Client: The target is a bacterial chemotaxis protein: MTDENRKIWERISSYAEEALKDIDPQKTQVSVQLDALRPVMNEIAAEKGMSLEDVFILYMDLASEAAVEAEAKFQAEMGEEGQGFSGRANSL

The starting nanobody, numbered sequentially along its chain, is: QLQLVESGGGLVQAGGSLRLSCTASGSAQLMGWFRQGPGKEREFVAVIIISDGNTYYVDSVKGRFTISRDNAKNTLYLQMNSLKSEDTAVYYCAAARLIFNAFDYWGKGTRVTVSS

This is the structural model for those sequences.
């Protein structure tokens, strides 16, 4: 992830943490969650000359990259599992 | 625990079509397709918001790919038309309950190879 893209990802994520801190995710549809983020996404869209849709797509791509990075870090930290590891059938 | 199983990958000539399927063992609010080409990072392809049916696509596939769902079968589809060699990749189905925390569930992937 580039430095510029990481700043975008962190900016949206930080905004989301504050804007949705009191929302119950199990009672709140994703579409409502998206609407809550519209202000920060519109700001980024204007600053970067992107459509709102393009900012959303960028965030989806960055979120998937962040998930891959987090999984890789978790596997490295749990590397001792590979020595006697029998968790290949672990479905959480 | 949500399990996702993709199918429908294969070898196809450029200009051809394929339809990918992803069967889910439970419900999700956001489902999508990602792909990873040889030597490349995983990239976004398409997503559908289950609650309202809104769809979003990466620019390189707009007009050629269509994401859809069958709620009765709990199955996500990706119709891929006018395939190009750059579409060669392993395609992953993904699902999320929350838009902000990355996709929580991933399939094993299905390989698509587009020959010229």
């Amino acid at each position: 992830m580039t430095d510029e893209n990481r700043k975008i990802w962190e900016r949206i994520s930080s905004y989301a943490e504050e804007a949705l801190k009191d929302i119950d995710p199990q009672k709140t549809q994703v579409s409502v969650q998206l609407d809550a983020l519209r202000p920060v996404m519109n700001e980024i869209a204007a600053e970067k000359g992107m459509s709102l849709e393009d900012v959303f797509i960028l965030y989806m791509d960055l979120a998937s990259e962040a998930a891959v990075e987090a999984e890789a870090k978790f596997q490295a930290e749990m590397g001792e599992e590979g020595q006697g590891f029998s968790g290949r059938a672990n479905s959480l | 625990q949500l399990q996702l199983v993709e199918s429908g990958g294969g070898l196809v000539q450029a200009g051809g079509s394929l339809r990918l399927s992803c069967t889910a063992s439970g419900s999700a609010q956001l489902m999508g397709w990602f792909r990873q080409g040889p030597g490349k990072e995983r990239e976004f392809v398409a997503v559908i918001i289950i609650s309202d049916g809104n769809t979003y696509y990466v620019d390189s596939v707009k007009g050629r790919f269509t994401i859809s769902r069958d709620n009765a079968k709990n199955t996500l589809y990706l119709q891929m038309n006018s395939l190009k060699s750059e579409d060669t990749a392993v395609y992953y189905c993904a699902a999320a309950r929350l838009i902000f925390n990355a996709f929580d569930y991933w399939g094993k992937g299905t390989r698509v190879t587009v020959s010229s």

Consultant: All the structures and binding effects discussed here are computed predictions rather than measurements.

Client: What does L98D do in the binder's CDR3 loop?

Consultant: It is predicted to stabilize the complex and enters the working design. Leucine rests against P25 in a target loop, and aspartate keeps that contact while also reaching Q26. A polar side chain may suit this glutamine-bearing loop better. Contacts also change elsewhere: binder L30 gains target V30, while binder I99 loses target F56.

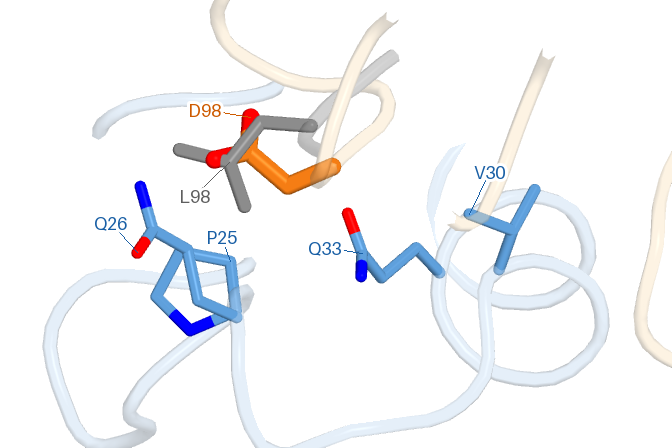
L98D near target P25, Q26, V30 and Q33, with the old side chain gray, the new one orange and target residues blue. The close-ups each come from a single predicted structure, whose polar contacts are dashed; the text follows the consensus of the predictions, so the two can differ.

Client: How about Y56R, just past CDR2?

Consultant: That change is expected to hurt, so tyrosine stays. Its ring lies against E53 and F56 on a target helix, whereas arginine keeps only F56. A positive charge might seem a natural partner for E53, but no salt bridge appears to make up for the lost packing.

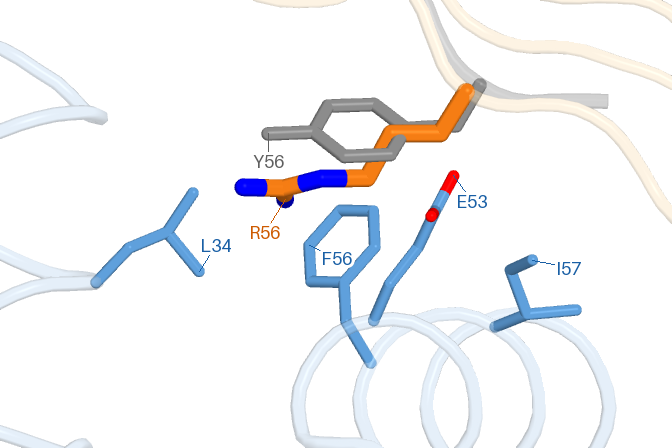
Y56R beside target L34, E53, F56 and I57.

Client: What happens with the charge reversal R97D in CDR3?

Consultant: It is predicted to be neutral and is not carried forward. Arginine leans on target Q26, while the shorter aspartate only grazes P25, Q26, V30 and Q33. Since opposite charges fare alike, charge at this position probably matters little.

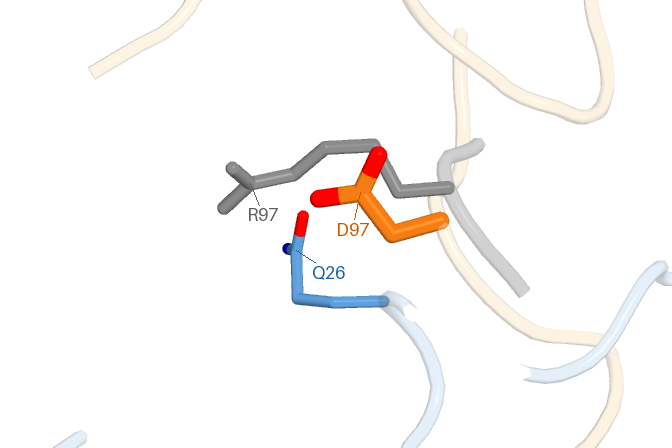
R97D next to target Q26.

Client: And S51I, in CDR2?

Consultant: The calculation shows no real preference, so the working design keeps serine. Serine sits against target Q29, which isoleucine hardly reaches despite its size. Elsewhere, binder R97 gains a hydrogen bond to target Q26, and binder Q29 loses one to the backbone of target P25. Extra hydrophobic bulk seems to buy nothing here.

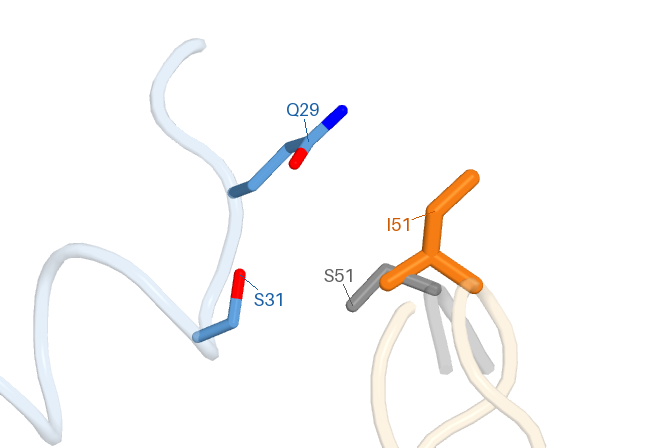
S51I with target Q29 and S31.

Client: How does I49Y, at the start of CDR2, fare?

Consultant: It is computed to be strongly unfavorable and is dropped. Isoleucine makes only glancing contact with target V30 and L34, but light contact need not mean there is room for a large ring. The tyrosine variant cannot be placed reliably on the target, so crowding is only a guess.

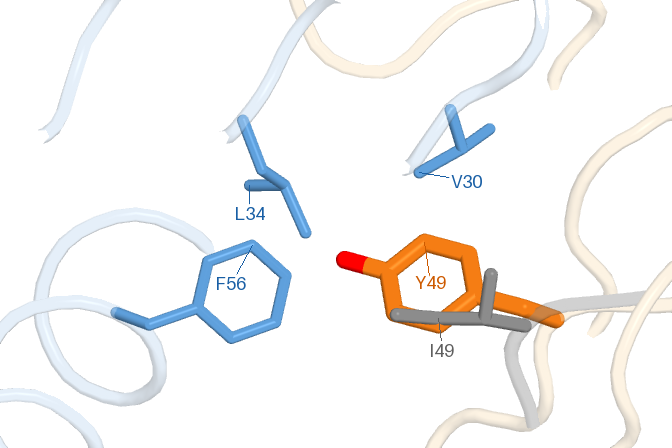
I49Y near target V30, L34 and F56.

Client: What does the trial of I99D in CDR3 give?

Consultant: It is predicted to destabilize the complex, and isoleucine remains. Isoleucine nestles against Q33, L34 and L37 on a target helix, with its backbone hydrogen-bonded to Q33. Aspartate gives all that up for target P25. The binder shifts, and its F100 leaves target A16 and L20 for V30, Q33 and L34. The likely cause is that a charge is costly to bury among leucines.

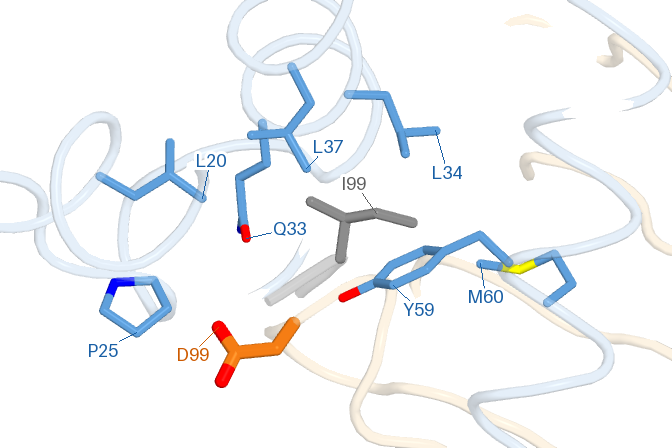
I99D among target L20, P25, Q33, L34, L37, Y59 and M60.

Client: Back at binder position 98, what about D98S?

Consultant: It is expected to make little difference, so aspartate stays. Serine holds on to target P25 but loses the contact with Q26. That suggests a small polar side chain is enough in this design, with no strict need for a negative charge.

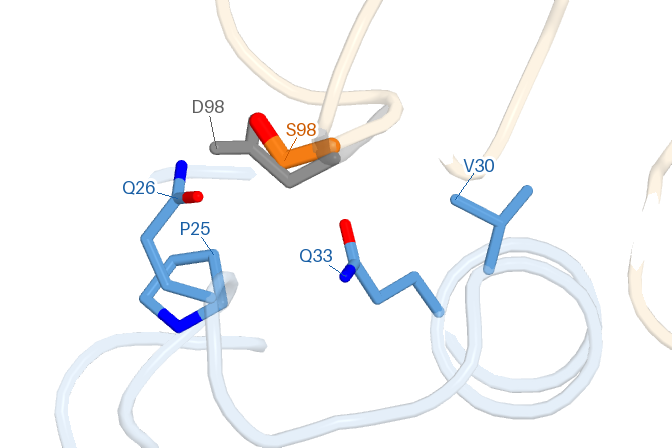
D98S beside target P25, Q26, V30 and Q33.

Client: What comes of A102V, further along CDR3?

Consultant: The change is computed to be neutral and is left out. Alanine just brushes M60 and A63 on a target helix, and valine settles against both. The closer contact brings no clear predicted gain, and the contacts alone do not say why.

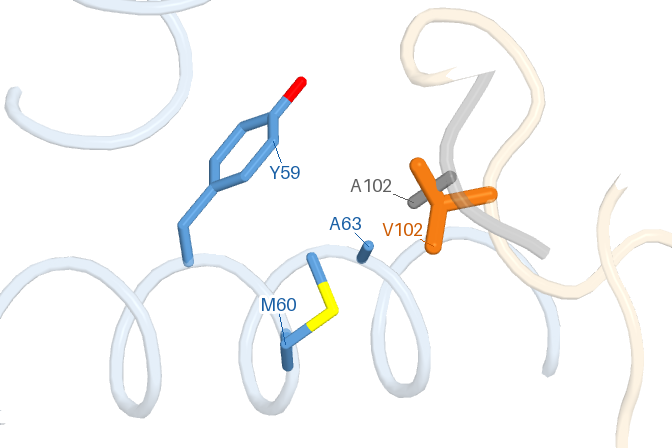
A102V facing target Y59, M60 and A63.

Client: And Q29K, in the binder's CDR1?

Consultant: It is disfavored by the calculation, so glutamine is retained. Glutamine hydrogen-bonds to the target backbone at P25, T28 and V30, whereas lysine bonds at Q26 and T28. Both lie against V30. An amide can donate and accept hydrogen bonds while lysine's amine only donates, which may make glutamine the better match for this loop. Binder I99 also trades target L37 for F56.

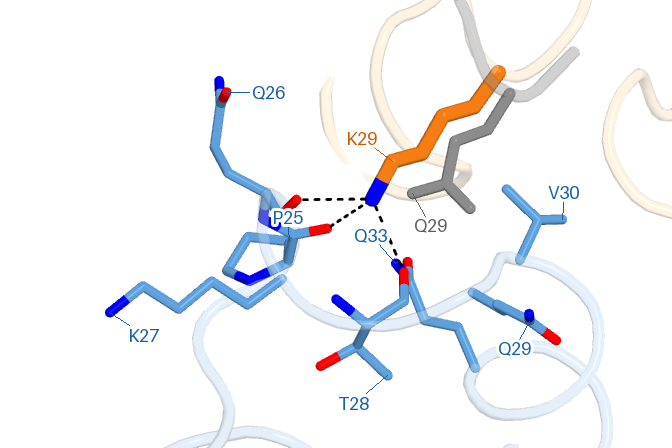
Binder Q29K along target P25, Q26, T28, Q29 and V30.

Client: What is the prediction for A102L?

Consultant: It is expected to help greatly, and the working design takes it up. Where alanine only skims target M60 and A63, leucine presses against Y59 and A63. Valine does not reach Y59, so leucine's extra length plausibly makes the difference. Changes elsewhere may contribute: binder I99 gains target L20, binder F103 gains target A63, and binder S51 forms a hydrogen bond with target S31.

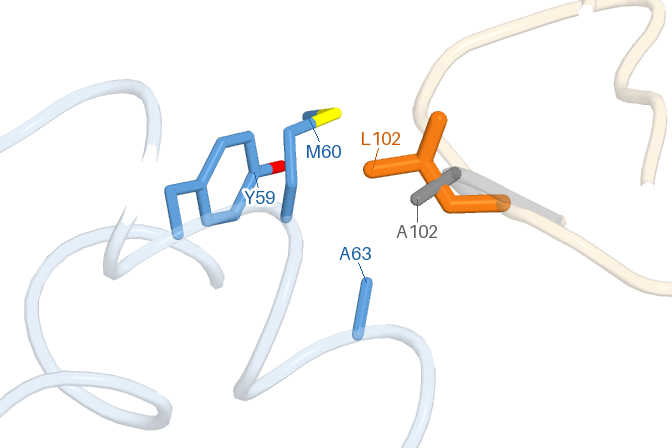
A102L facing target Y59, M60 and A63.

Client: How does S51D in CDR2 compare with that design?

Consultant: It is predicted to be beneficial and is kept. Serine at this point touches target Q29 and hydrogen-bonds to S31. Aspartate preserves both interactions and adds hydrogen bonds to the backbone of V30 and S31, while binder D52 also comes against S31. Backbone NH groups are often unpaired where a helix begins, as one does here in the target. A carboxylate can satisfy them, which isoleucine's side chain cannot.

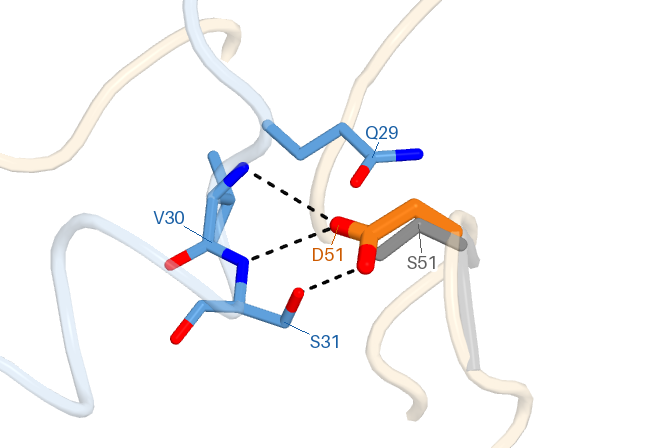
S51D with target Q29, V30 and S31.

Client: What about F103W, in CDR3?

Consultant: The calculation favors it, so it joins the working design. Phenylalanine covers target M60 and A63. Tryptophan covers both, extends to S64 and hydrogen-bonds to the backbone of M60. Neighboring binder L102 now meets M60 as well. The broader ring system, with its NH donor, appears to fit this face of the helix more fully.

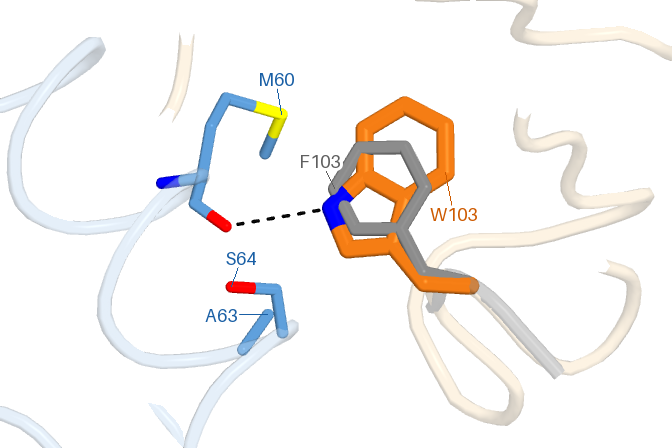
F103W against target M60, A63 and S64.

Client: And W103Y at the same position?

Consultant: That is predicted to be deleterious, and tryptophan stays. Tyrosine touches the same target residues and also bonds to the M60 backbone, so its own contacts do not explain the result. The difference may lie in the surrounding fit, since binder L102 loses target M60 and binder L30 loses target V30.

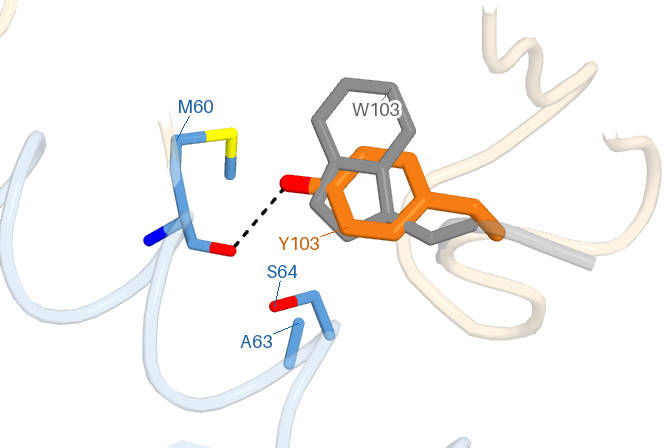
W103Y against target M60, A63 and S64.

Client: What does D98A do?

Consultant: It is predicted to destabilize the complex severely and is discarded. In the working design, aspartate now hydrogen-bonds to target Q26 as well as touching P25, and alanine keeps only P25. Binder I99 also swaps target L20 for Y59, and binder I49 and D51 lose packing with target S31. Leucine and alanine both trail aspartate while serine matches it, which points to polarity, although the serine trial involves an earlier design.

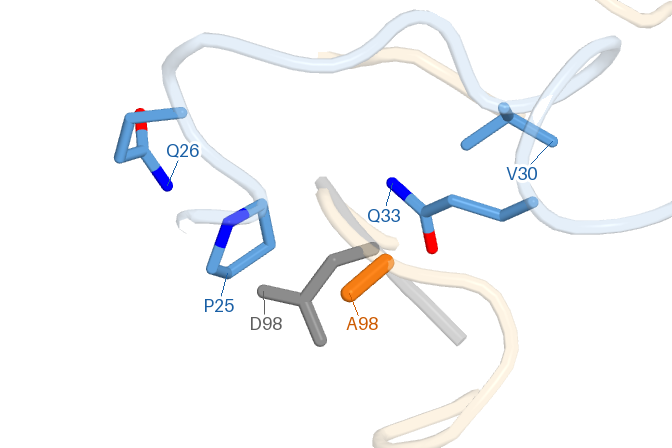
D98A beside target P25, Q26, V30 and Q33.

Client: How does F100P, in the middle of CDR3, turn out?

Consultant: It is computed to leave binding about the same, so phenylalanine remains. The ring spans target A16, E17, L20 and P25, and proline retains just L20 and P25. Perhaps the contacts with A16 and E17 are worth little, or perhaps proline offsets their loss by stiffening the loop.

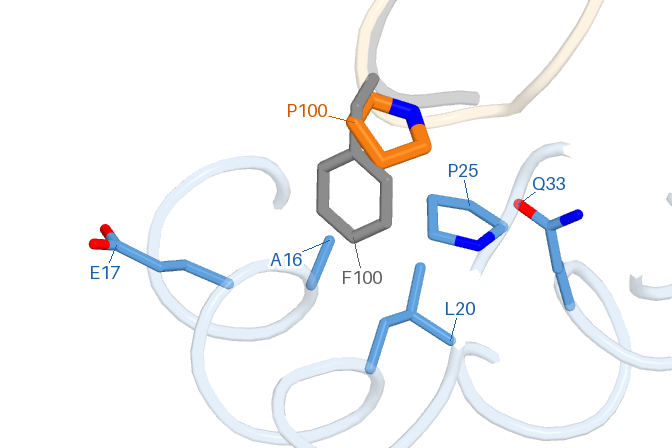
F100P near target A16, E17, L20, P25 and Q33.

Client: What about I99W next door?

Consultant: It is expected to hurt and is not adopted. Isoleucine contacts target L20, Q33, L34 and L37. Tryptophan loses L20, keeps the rest along with the backbone hydrogen bond, and adds V30, M41, F56, Y59 and M60. Meanwhile, binder I49 comes away from target S31 and L34. The big ring may wedge in at the expense of the surrounding fit, so touching more residues is no guarantee of a gain.

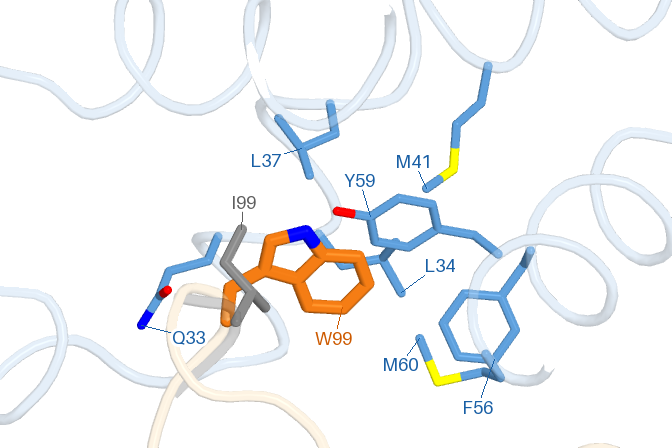
I99W among target Q33, L34, L37, M41, F56, Y59 and M60.

Client: And the change W103T?

Consultant: It is heavily disfavored by the calculation, so tryptophan is retained. Threonine touches target A63 and bonds to its backbone, but gives up tryptophan's contacts with M60 and S64. Binder L102 also loses target A63, and binder F44 loses packing with target D61. A new salt bridge between binder D104 and target R88 does not compensate. Threonine is probably too small to cover this stretch of helix.

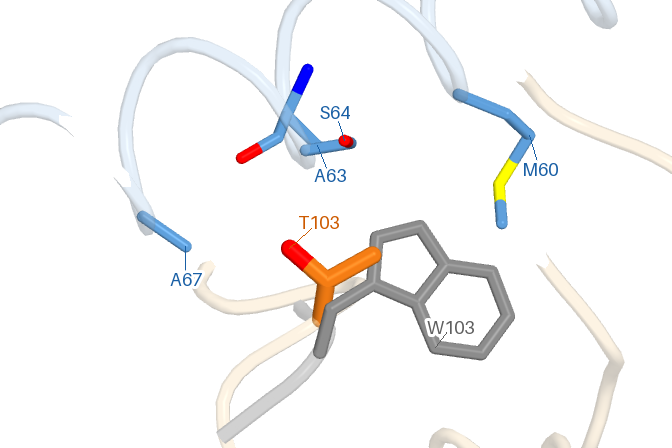
W103T against target M60, A63, S64 and A67.

Client: Which design comes out best overall?

Consultant: The one carrying S51D+L98D+A102L+F103W. It is computed to be far more favorable than the starting nanobody, and its interface is modelled with confidence.

Its sequence is: QLQLVESGGGLVQAGGSLRLSCTASGSAQLMGWFRQGPGKEREFVAVIIIDDGNTYYVDSVKGRFTISRDNAKNTLYLQMNSLKSEDTAVYYCAAARDIFNLWDYWGKGTRVTVSS

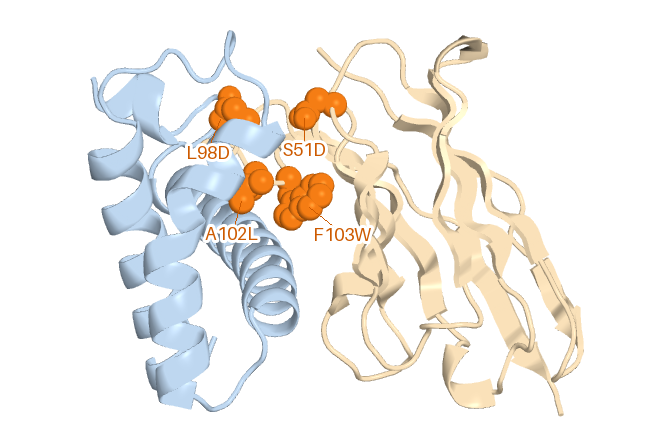
The whole final complex, with the target pale blue, the binder pale orange and the side chains changed by S51D+L98D+A102L+F103W as orange spheres.

Client: So what does this target want from a binder?

Consultant: The predictions favor well-sized hydrophobic side chains on the target's helices and polar ones along its loop. On the helices, that means isoleucine at binder position 99 against target L20, Q33, L34 and L37, leucine at 102 reaching target Y59, and tryptophan at 103 across target M60, A63 and S64.

Along the loop and the start of the following helix, they favor glutamine at binder 29 and aspartate at 51, both bonding to the target backbone. Binder 98 prefers a small polar residue, such as aspartate, beside target P25 and Q26. Elsewhere, tyrosine at binder 56 is worth keeping against target E53 and F56. Binder F44 packing on target I57, M60 and D61 and the salt bridge from binder K62 to target E53 appear in both the starting and final models, though no trial tests them.

The calculation disfavors leucine or alanine at binder 98, aspartate or tryptophan at 99, and tyrosine at 49. It also disfavors the long, positively charged replacements at 29 and 56 and the smaller residues tried at 103, especially threonine. Binder positions 97 and 100 each tolerate the one change tried. Throughout, a match in shape and polarity seems to count for more than the number of residues touched.